# Designing a nanobody against a WYL domain-containing protein

The target is a WYL domain-containing protein from Paenibacillus.

Target sequence: MQFEMYQHHHVSRYLDRILMSILNESPCRIHYSKNSQDTSYEVQFFKISARFGQWYATGIELSTNKYRVFRCDRITSVVEEDAQSRSHKLHHL

Starting nanobody, numbered sequentially along the chain: QVQLVESGGGLVQSGDSLRLSCTASGRITKLDIMGWYRQAPGKRRELVADISYSGTANYADSVKGRFTISRDNTKDTVYLQMNSLKPEDTAVYYCNAESLEEELLYWGKGTQVTVSS

Predicted complex (target, then binder):
């Protein structure tokens, strides 16, 4: 029974990982699937919100310094990265 | 590309009212959320209020009952009516807009609101 519970944490694990990256002020590399396209982003997240029946994660894309809003059910992977040099991007919050 | 331009800030006394406006321009067909954040010196930027395209509004607890957000979708303009202003409302107020289709969030340059005792 305990092992089967791990199978049901997939969606909450992405939200948990994004939340931890916000608390740690560390960037993530994500893969994002929209319109049958998979795109990689390096993002410093600062907000999670529930709107229009969906979860959204908002952050700064580090390569462009654009503020982006991601629908969480379209995120297919999240890898938290080393935050050493990347924390300097947070001054735009 | 969308640009947001705020207006209506100023110096007022405690108990006064101000109305902020913010107009979006550029190539955008729908701004799903428009709103206002504020930042006092030494503090993080915080949500004041936002409003969806359909008119559903959310407010920070500290401004509920005193501030009213509204929007005019034909002008891509959001308004913040600020009544019963207090010194703790002193901050730079930033307009904000989200396009879910473009998956982008836009910021204005900010307008100063100063409330003296």
């Amino acid at each position: 029974m305990q092992f089967e519970m791990y199978q049901h944490h997939h969606v909450s694990r992405y939200l948990d990982r994004i939340l931890m990256s916000i608390l740690n002020e560390s960037p993530c590399r994500i893969h994002y699937s929209k319109n049958s396209q998979d795109t990689s982003y390096e993002v410093q997240f600062f907000k999670i919100s529930a709107r229009f029946g969906q979860w959204y994660a908002t952050g700064i894309e580090l390569s462009t310094n654009k503020y982006r809003v991601f629908r969480c059910d379209r995120i297919t992977s999240v890898v938290e990265e080393d935050a050493q040099s990347r924390s300097h991007k947070l001054h735009h919050l | 590309q969308v640009q947001l331009v705020e207006s209506g800030g100023g110096l007022v006394q405690s108990g006064d009212s101000l109305r902020l406006s913010c107009t979006a321009s550029g190539r955008i067909t729908k701004l799903d959320i428009m709103g206002w954040y504020r930042q006092a010196p030494g503090k993080r930027r915080e949500l004041v209020a936002d409003i969806s395209y359909s008119g559903t509004a959310n407010y920070a607890d500290s401004v509920k009952g005193r501030f009213t957000i509204s929007r005019d979708n034909t002008k891509d303009t959001v308004y913040l009516q600020m009544n019963s202003l207090k010194p703790e409302d002193t901050a730079v107020y930033y307009c904000n807009a989200e396009s879910l289709e473009e998956e982008l969030l836009y910021w204005g340059k900010g307008t100063q609101v100063t409330v003296s005792s």

Every structure and binding outcome here is a computed prediction, with no measurement behind it.

## 1. Candidate I33→L, L100→N

Problem: The binder's I33, in CDR1, rests against target R51 and F52, while its L100, in CDR3, lies against target F52 and Y56. What follows from I33→L and L100→N?

Solution: The pair is predicted to weaken binding, so the starting design remains the parent. L33 keeps the same partners. N100 hydrogen-bonds to Y56 but leaves F52, and binder E103 loses a hydrogen bond to target Y32. A polar amide may cover these aromatic rings less well than leucine.

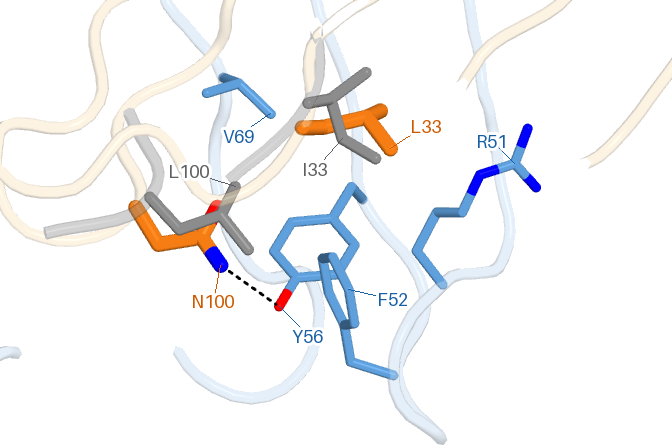
L100→N and I33→L near target R51, F52 and Y56, with old side chains gray, new ones orange and target residues blue. Dashes in these pictures mark polar contacts in a single prediction; the text goes by what most predictions agree on, which may be fewer bonds.

## 2. Candidate S52→Y, L100→P, L104→E, L105→M

Problem: Binder S52, in CDR2, touches target F52. In CDR3, L100 meets target F52 and Y56, L104 meets K66 and R68, and L105 meets Y67 and V69, with a backbone hydrogen bond to Y67. How does replacing all four fare?

Solution: It scores far below the parent. The pose shifts: binder Y52 moves to target A50 and R51, P100 keeps only Y56, and E104 merely grazes V69. M105 reaches F46, T58 and Y67 but lacks the backbone bond. With so much rearranged, no single mutation can be blamed.

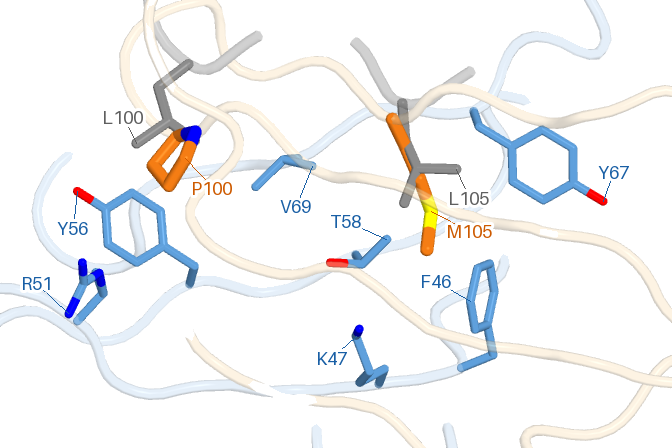
L105→M and L100→P with target F46, Y56, T58 and Y67.

## 3. Candidate S52→T, L104→Y

Problem: Binder S52 sits against target F52, and binder L104 against target K66 and R68. What do threonine and tyrosine do there?

Solution: They are predicted to stabilize the complex, and this candidate becomes the parent. Both keep their partners. Binder E103 gains a salt bridge and a backbone hydrogen bond with R68, while binder D32 slips off F52. The extra methyl may fit F52 better, or the tyrosine ring may suit the long basic side chains.

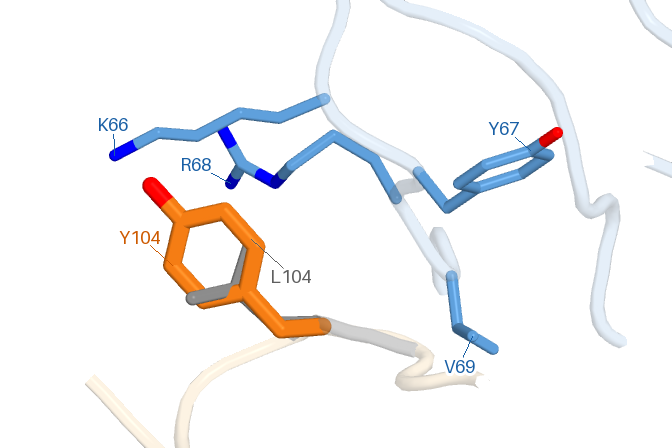
L104→Y beside target K66, Y67 and R68.

## 4. Candidate T52→H, L105→T

Problem: Binder T52 contacts target F52, and binder L105 lies against target Y67 and V69, bonding to Y67 through the backbone. How do histidine and threonine compare?

Solution: Predicted binding weakens sharply. H52 still touches F52, but T105 loses V69 and the backbone bond, and the salt bridge from binder D50 to target R51 disappears. A short, polar side chain at 105 may fill this largely nonpolar patch poorly.

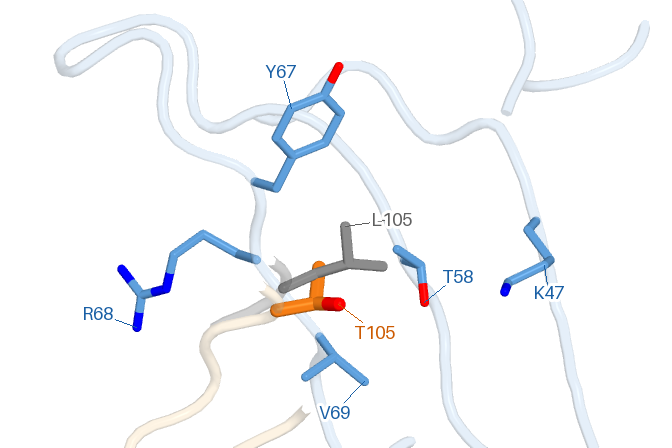
L105→T near target T58, Y67 and V69.

## 5. Candidate D50→W, L105→M

Problem: Binder D50, in CDR2, forms a salt bridge with target R51, and binder L105 contacts target Y67 and V69. What is the effect of tryptophan and methionine?

Solution: The candidate scores above the parent and replaces it. W50 finds no lasting partner on the target. M105 keeps Y67 and the backbone bond, trading V69 for T58. Methionine's flexible reach is a plausible source of the gain, though the two mutations are not tested apart.

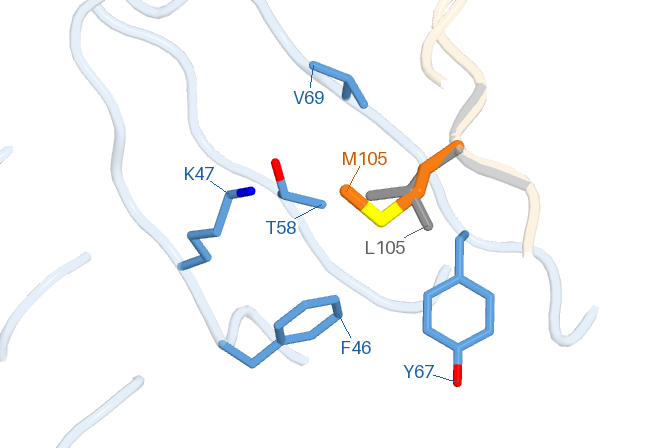
L105→M with target F46, T58 and Y67.

## 6. Candidate I33→Q, E98→I, E101→Y, M105→L

Problem: Binder I33 touches target R51 and F52. In CDR3, E98 pairs with target K47 and R51 and touches V69, E101 has a backbone hydrogen bond to K34, and M105 meets T58 and Y67. What happens when all four change?

Solution: The complex is predicted to be strongly destabilized. Q33 hydrogen-bonds to R51 but leaves F52, I98 keeps only V69, and L105 loses T58. Y101 preserves the backbone bond. Removing an acid from between two basic residues is probably part of the cost.

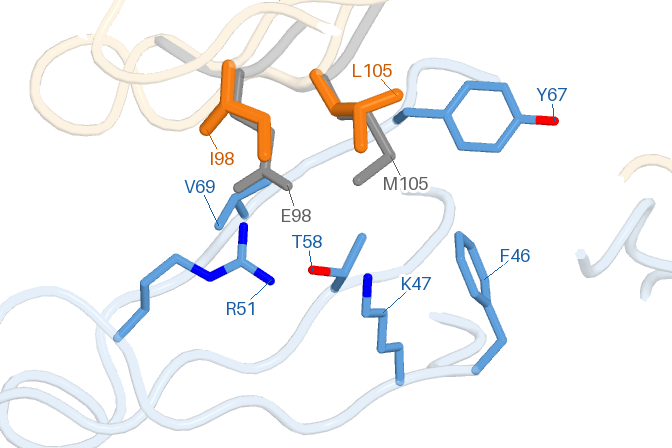
M105→L and E98→I among target K47, R51, Y67 and V69.

## 7. Candidate L100→N, Y104→R

Problem: Binder L100 covers target F52 and Y56, and binder Y104 leans on target K66 and R68. Where do asparagine and arginine leave the design?

Solution: It scores far below the parent and has no reliable predicted placement, so new contacts cannot be read. Arginine beside K66 and R68 could add charge repulsion to the loss of leucine's nonpolar surface.

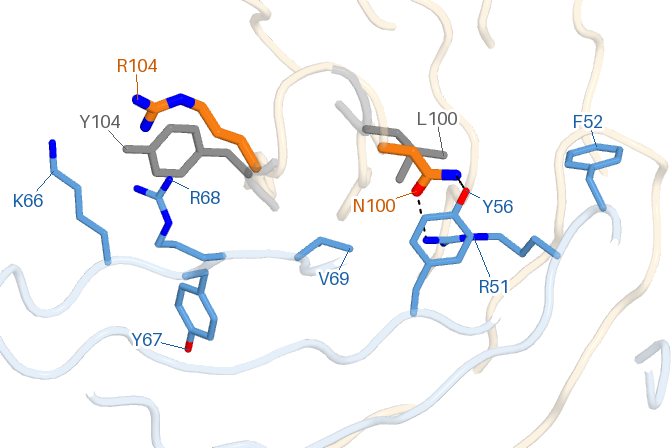
L100→N and Y104→R with target F52, Y56, K66 and R68.

## 8. Candidate L100→E, Y104→F

Problem: The same binder residues, L100 at target F52 and Y56 and Y104 at target K66 and R68, now become glutamate and phenylalanine. What is the result?

Solution: Predicted binding is much weaker, and the docking is uncertain. Phenylalanine removes only a hydroxyl, so the likelier cause is the charge placed against aromatic rings at position 100.

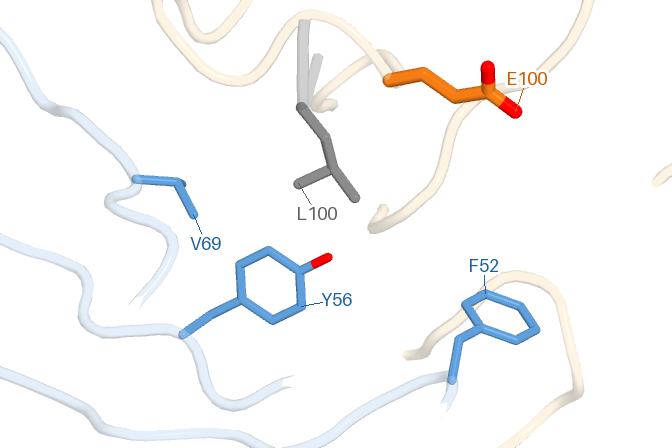
L100→E near target F52, Y56 and V69.

## 9. Candidate I33→W, L100→F

Problem: Binder I33 and L100 both touch target F52, with I33 also meeting R51 and L100 meeting Y56. How do two aromatic replacements fare?

Solution: They are predicted to destabilize the complex greatly. W33 lies against target K47, S49 and R51, and F100 against R51, Y56 and V69. Both leave F52, as does binder T52. Nonpolar character alone seems insufficient, and the larger rings may not fit around F52.

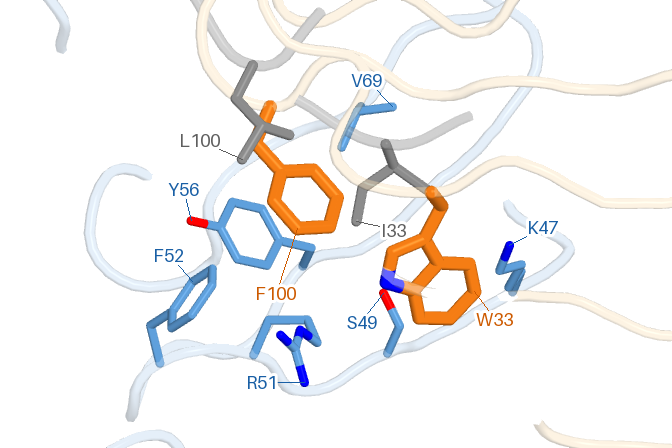
L100→F and I33→W with target K47, R51, F52 and Y56.

## 10. Candidate I33→K, E103→P

Problem: Binder I33 touches target R51 and F52. Binder E103, in CDR3, forms salt bridges with target K34, R68 and R74 and hydrogen bonds with Y32 and the V69 backbone. What do lysine and proline bring?

Solution: The candidate scores far below the parent, without a trustworthy binding arrangement. Proline has neither a charge nor a backbone NH to offer, and K33 would put a positive charge near R51. Either could be costly.

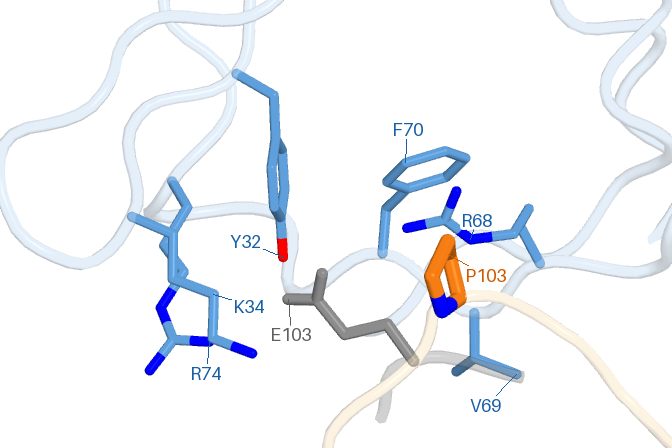
E103→P, laid onto the parent's pose, with target Y32, K34, R68, V69 and R74.

## 11. Candidate D32→N, W50→D, N58→E, Y104→L

Problem: Binder D32, in CDR1, only brushes target F52. W50 and N58, in CDR2, have no stable target partners, and Y104 meets target K66 and R68. What do these four mutations do?

Solution: Together they are predicted to strengthen binding, giving a new parent. N32 settles against F52, D50 and E58 both form salt bridges with target R51, and L104 keeps K66. Binder E98 gives up R51, while framework R44 pairs with target E25 and M105 reaches F46. The acids around R51 may well explain the gain, though no mutation is isolated.

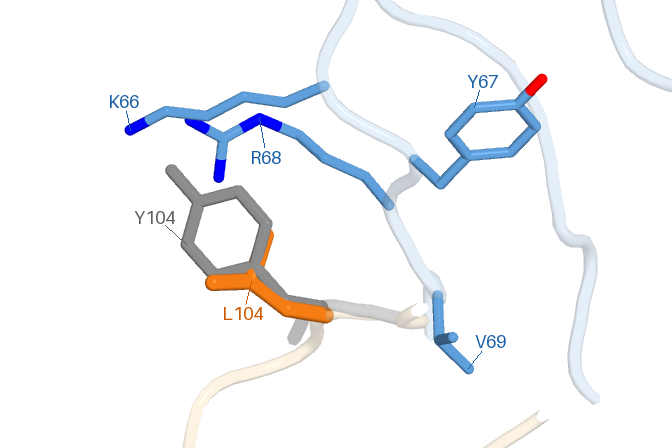
Y104→L beside target K66, Y67 and R68.

## 12. Candidate N32→L, D50→E, T52→P, L104→G

Problem: Binder N32 and T52 touch target F52, D50 pairs with target R51, and L104 touches target K66. How does this set of replacements compare?

Solution: It scores below the parent. E50 bridges both K47 and R51, but binder E58 loses R51. L32 and P52 leave the target, G104 hardly reaches it, and M105 loses its backbone bond to Y67. Keeping the charge at 50 apparently cannot offset these losses.

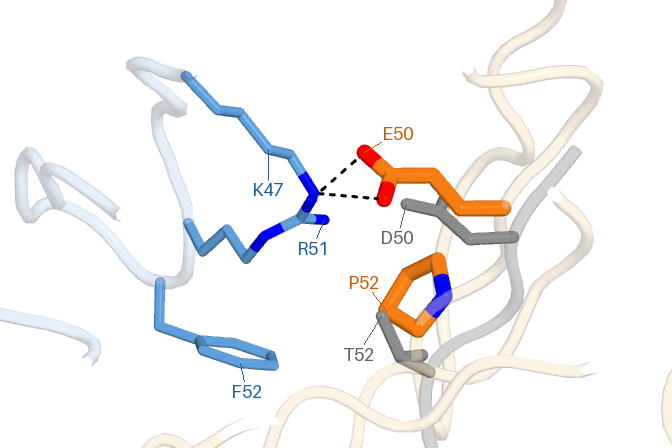
D50→E and T52→P with target K47, R51 and F52.

## 13. Candidate E103→Y, L104→Q

Problem: Binder E103 engages target Y32, K34, V69 and R74, while its neighbor L104 rests on target K66. What comes of tyrosine and glutamine?

Solution: A large predicted weakening of binding follows, and the nanobody cannot be placed with confidence. Tyrosine cannot form glutamate's salt bridges and may be too bulky for the site.

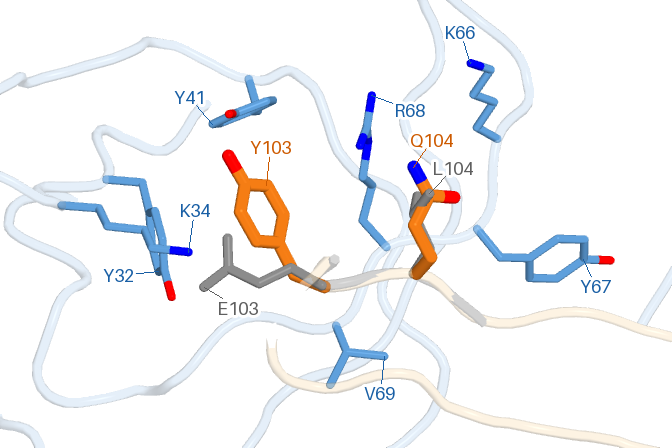
E103→Y and L104→Q near target Y32, K34, K66 and R68.

## 14. Candidate E103→Q, M105→V

Problem: Binder E103 pairs with target K34 and R74, and binder M105 spans target F46, T58 and Y67. What happens with a neutral amide and a shorter side chain?

Solution: The complex is predicted to be destabilized. Q103 keeps contact with target Y32 and the backbone bond to V69, but loses the salt bridges. V105 touches Y67 and V69, falling short of F46 and T58. Both charge and reach may matter.

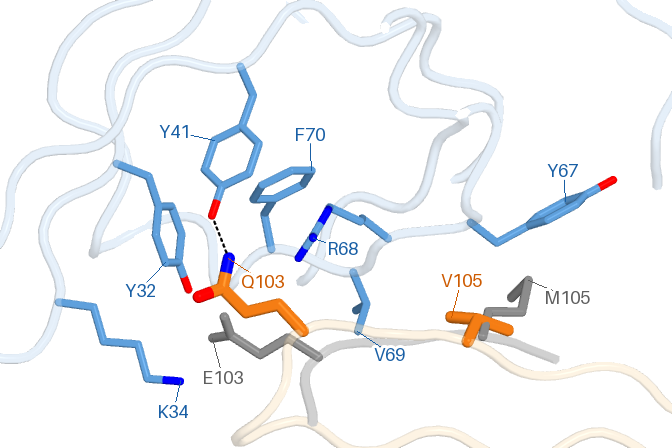
E103→Q and M105→V with target Y32, K34, Y67 and V69.

## 15. Candidate N32→Q, D50→I

Problem: Binder N32 touches target F52, and binder D50 pairs with target R51. How do glutamine and isoleucine fare?

Solution: The parent scores above this candidate. Q32 keeps F52, but I50 only skims R51, and binder M105 loses F46. The missing salt bridge may contribute, although candidate 5 improves without it.

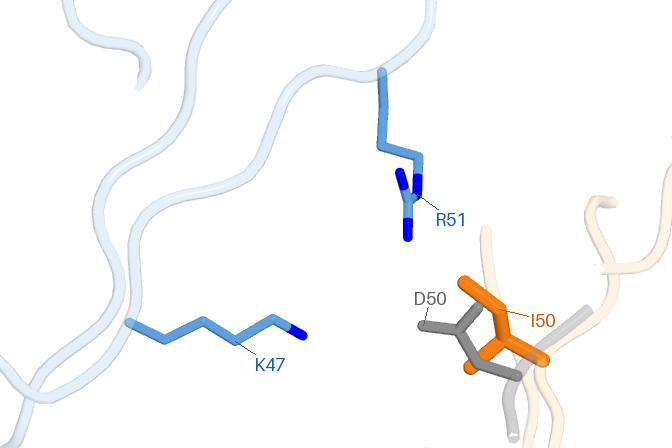
D50→I near target K47 and R51.

## 16. Candidate I33→V, D50→N, T52→I, E58→N

Problem: Binder I33 and T52 contact target F52, I33 also meets target R51, and D50 and E58 both pair with that arginine. What is the net effect of changing all four?

Solution: Binding is predicted to weaken. V33 and I52 keep their partners, whereas N50 scarcely meets R51 and N58 loses hold of the target. Neutralizing both acids is the most evident explanation.

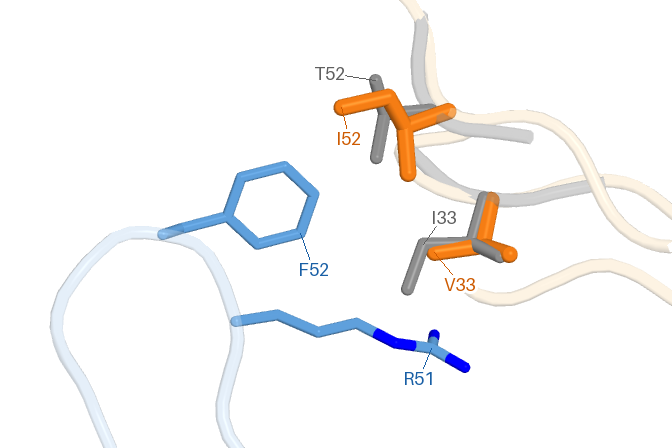
I33→V and T52→I beside target R51 and F52.

## 17. Candidate I33→Y, M105→V

Problem: Binder I33 lies against target R51 and F52, and binder M105 against target F46, T58 and Y67. What do tyrosine and valine do here?

Solution: They score far below the parent. Y33 retains both partners, but binder N32 loses F52, and V105 again misses F46 and T58. The drop exceeds that of candidate 14, which shares V105, suggesting that tyrosine crowds position 33.

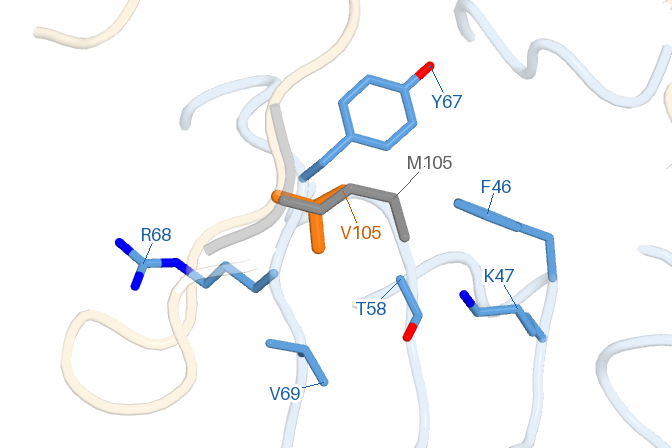
M105→V with target F46, T58, Y67 and V69.

## 18. Candidate N32→L, I33→L, E98→K, L100→E

Problem: Binder N32, I33 and L100 surround target F52, and binder E98 pairs with target K47. How does the design respond to these four mutations?

Solution: It is predicted to destabilize the complex severely, leaving no dependable pose. K98 would face another lysine and E100 would bring charge to the aromatic patch, but their effects cannot be separated.

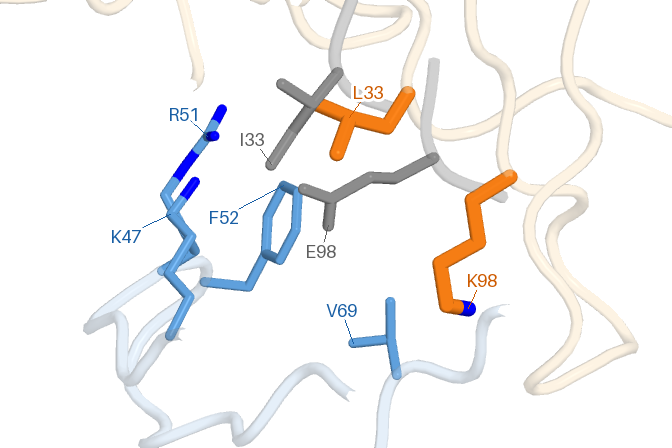
E98→K and I33→L near target K47, R51, F52 and V69.

## 19. Candidate N32→Y, D50→W, E98→R, L100→G

Problem: Binder N32 and L100 touch target F52, while binder D50 and E98 pair with target R51 and K47, respectively. What is the outcome of replacing them?

Solution: Predicted binding weakens greatly, and the geometry is unresolved. W50 is tolerated in candidate 5, so suspicion falls more on R98, which could repel K47, and G100, which has no side chain to cover F52.

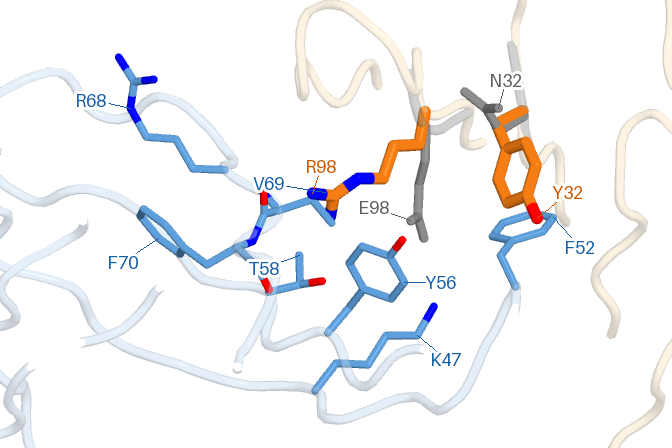
E98→R and N32→Y, laid onto the parent's pose, with target K47, F52 and V69.

## What this target wants from a binder

The best design is candidate 11, which carries D32→N, S52→T, N58→E and L105→M relative to the start. It scores far above the starting nanobody and has a confidently predicted interface.

Final sequence: QVQLVESGGGLVQSGDSLRLSCTASGRITKLNIMGWYRQAPGKRRELVADITYSGTAEYADSVKGRFTISRDNTKDTVYLQMNSLKPEDTAVYYCNAESLEEELMYWGKGTQVTVSS

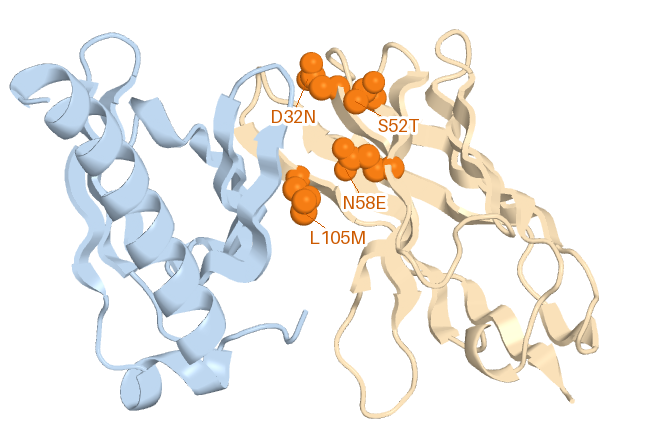
The final complex, with the target pale blue, the binder pale orange and side chains that differ from the start as orange spheres.

The predictions favor acids facing the target's basic residues: binder E103 at K34 and R74, E98 at K47, and D50 with E58 at R51. Every candidate replacing E98 or E103 scores lower, whereas the acid at 50 appears more negotiable.

They also favor moderately sized, uncharged side chains around target F52, with binder I33 and L100 supported by N32 and T52. At binder 105, methionine reaches target F46, T58 and Y67 while keeping the backbone bond to Y67. Leucine or tyrosine suits 104, beside target K66. The framework adds Y37 at target K47, R44 at E25, R44 and R45 at L93, and W107 at Y67.

The predictions disfavor positive charges at binder 33, 98 and 104, large rings at 33 and 100, polar residues at 100, and short side chains at 105. Because every candidate combines mutations, these preferences are inferences from recurring patterns.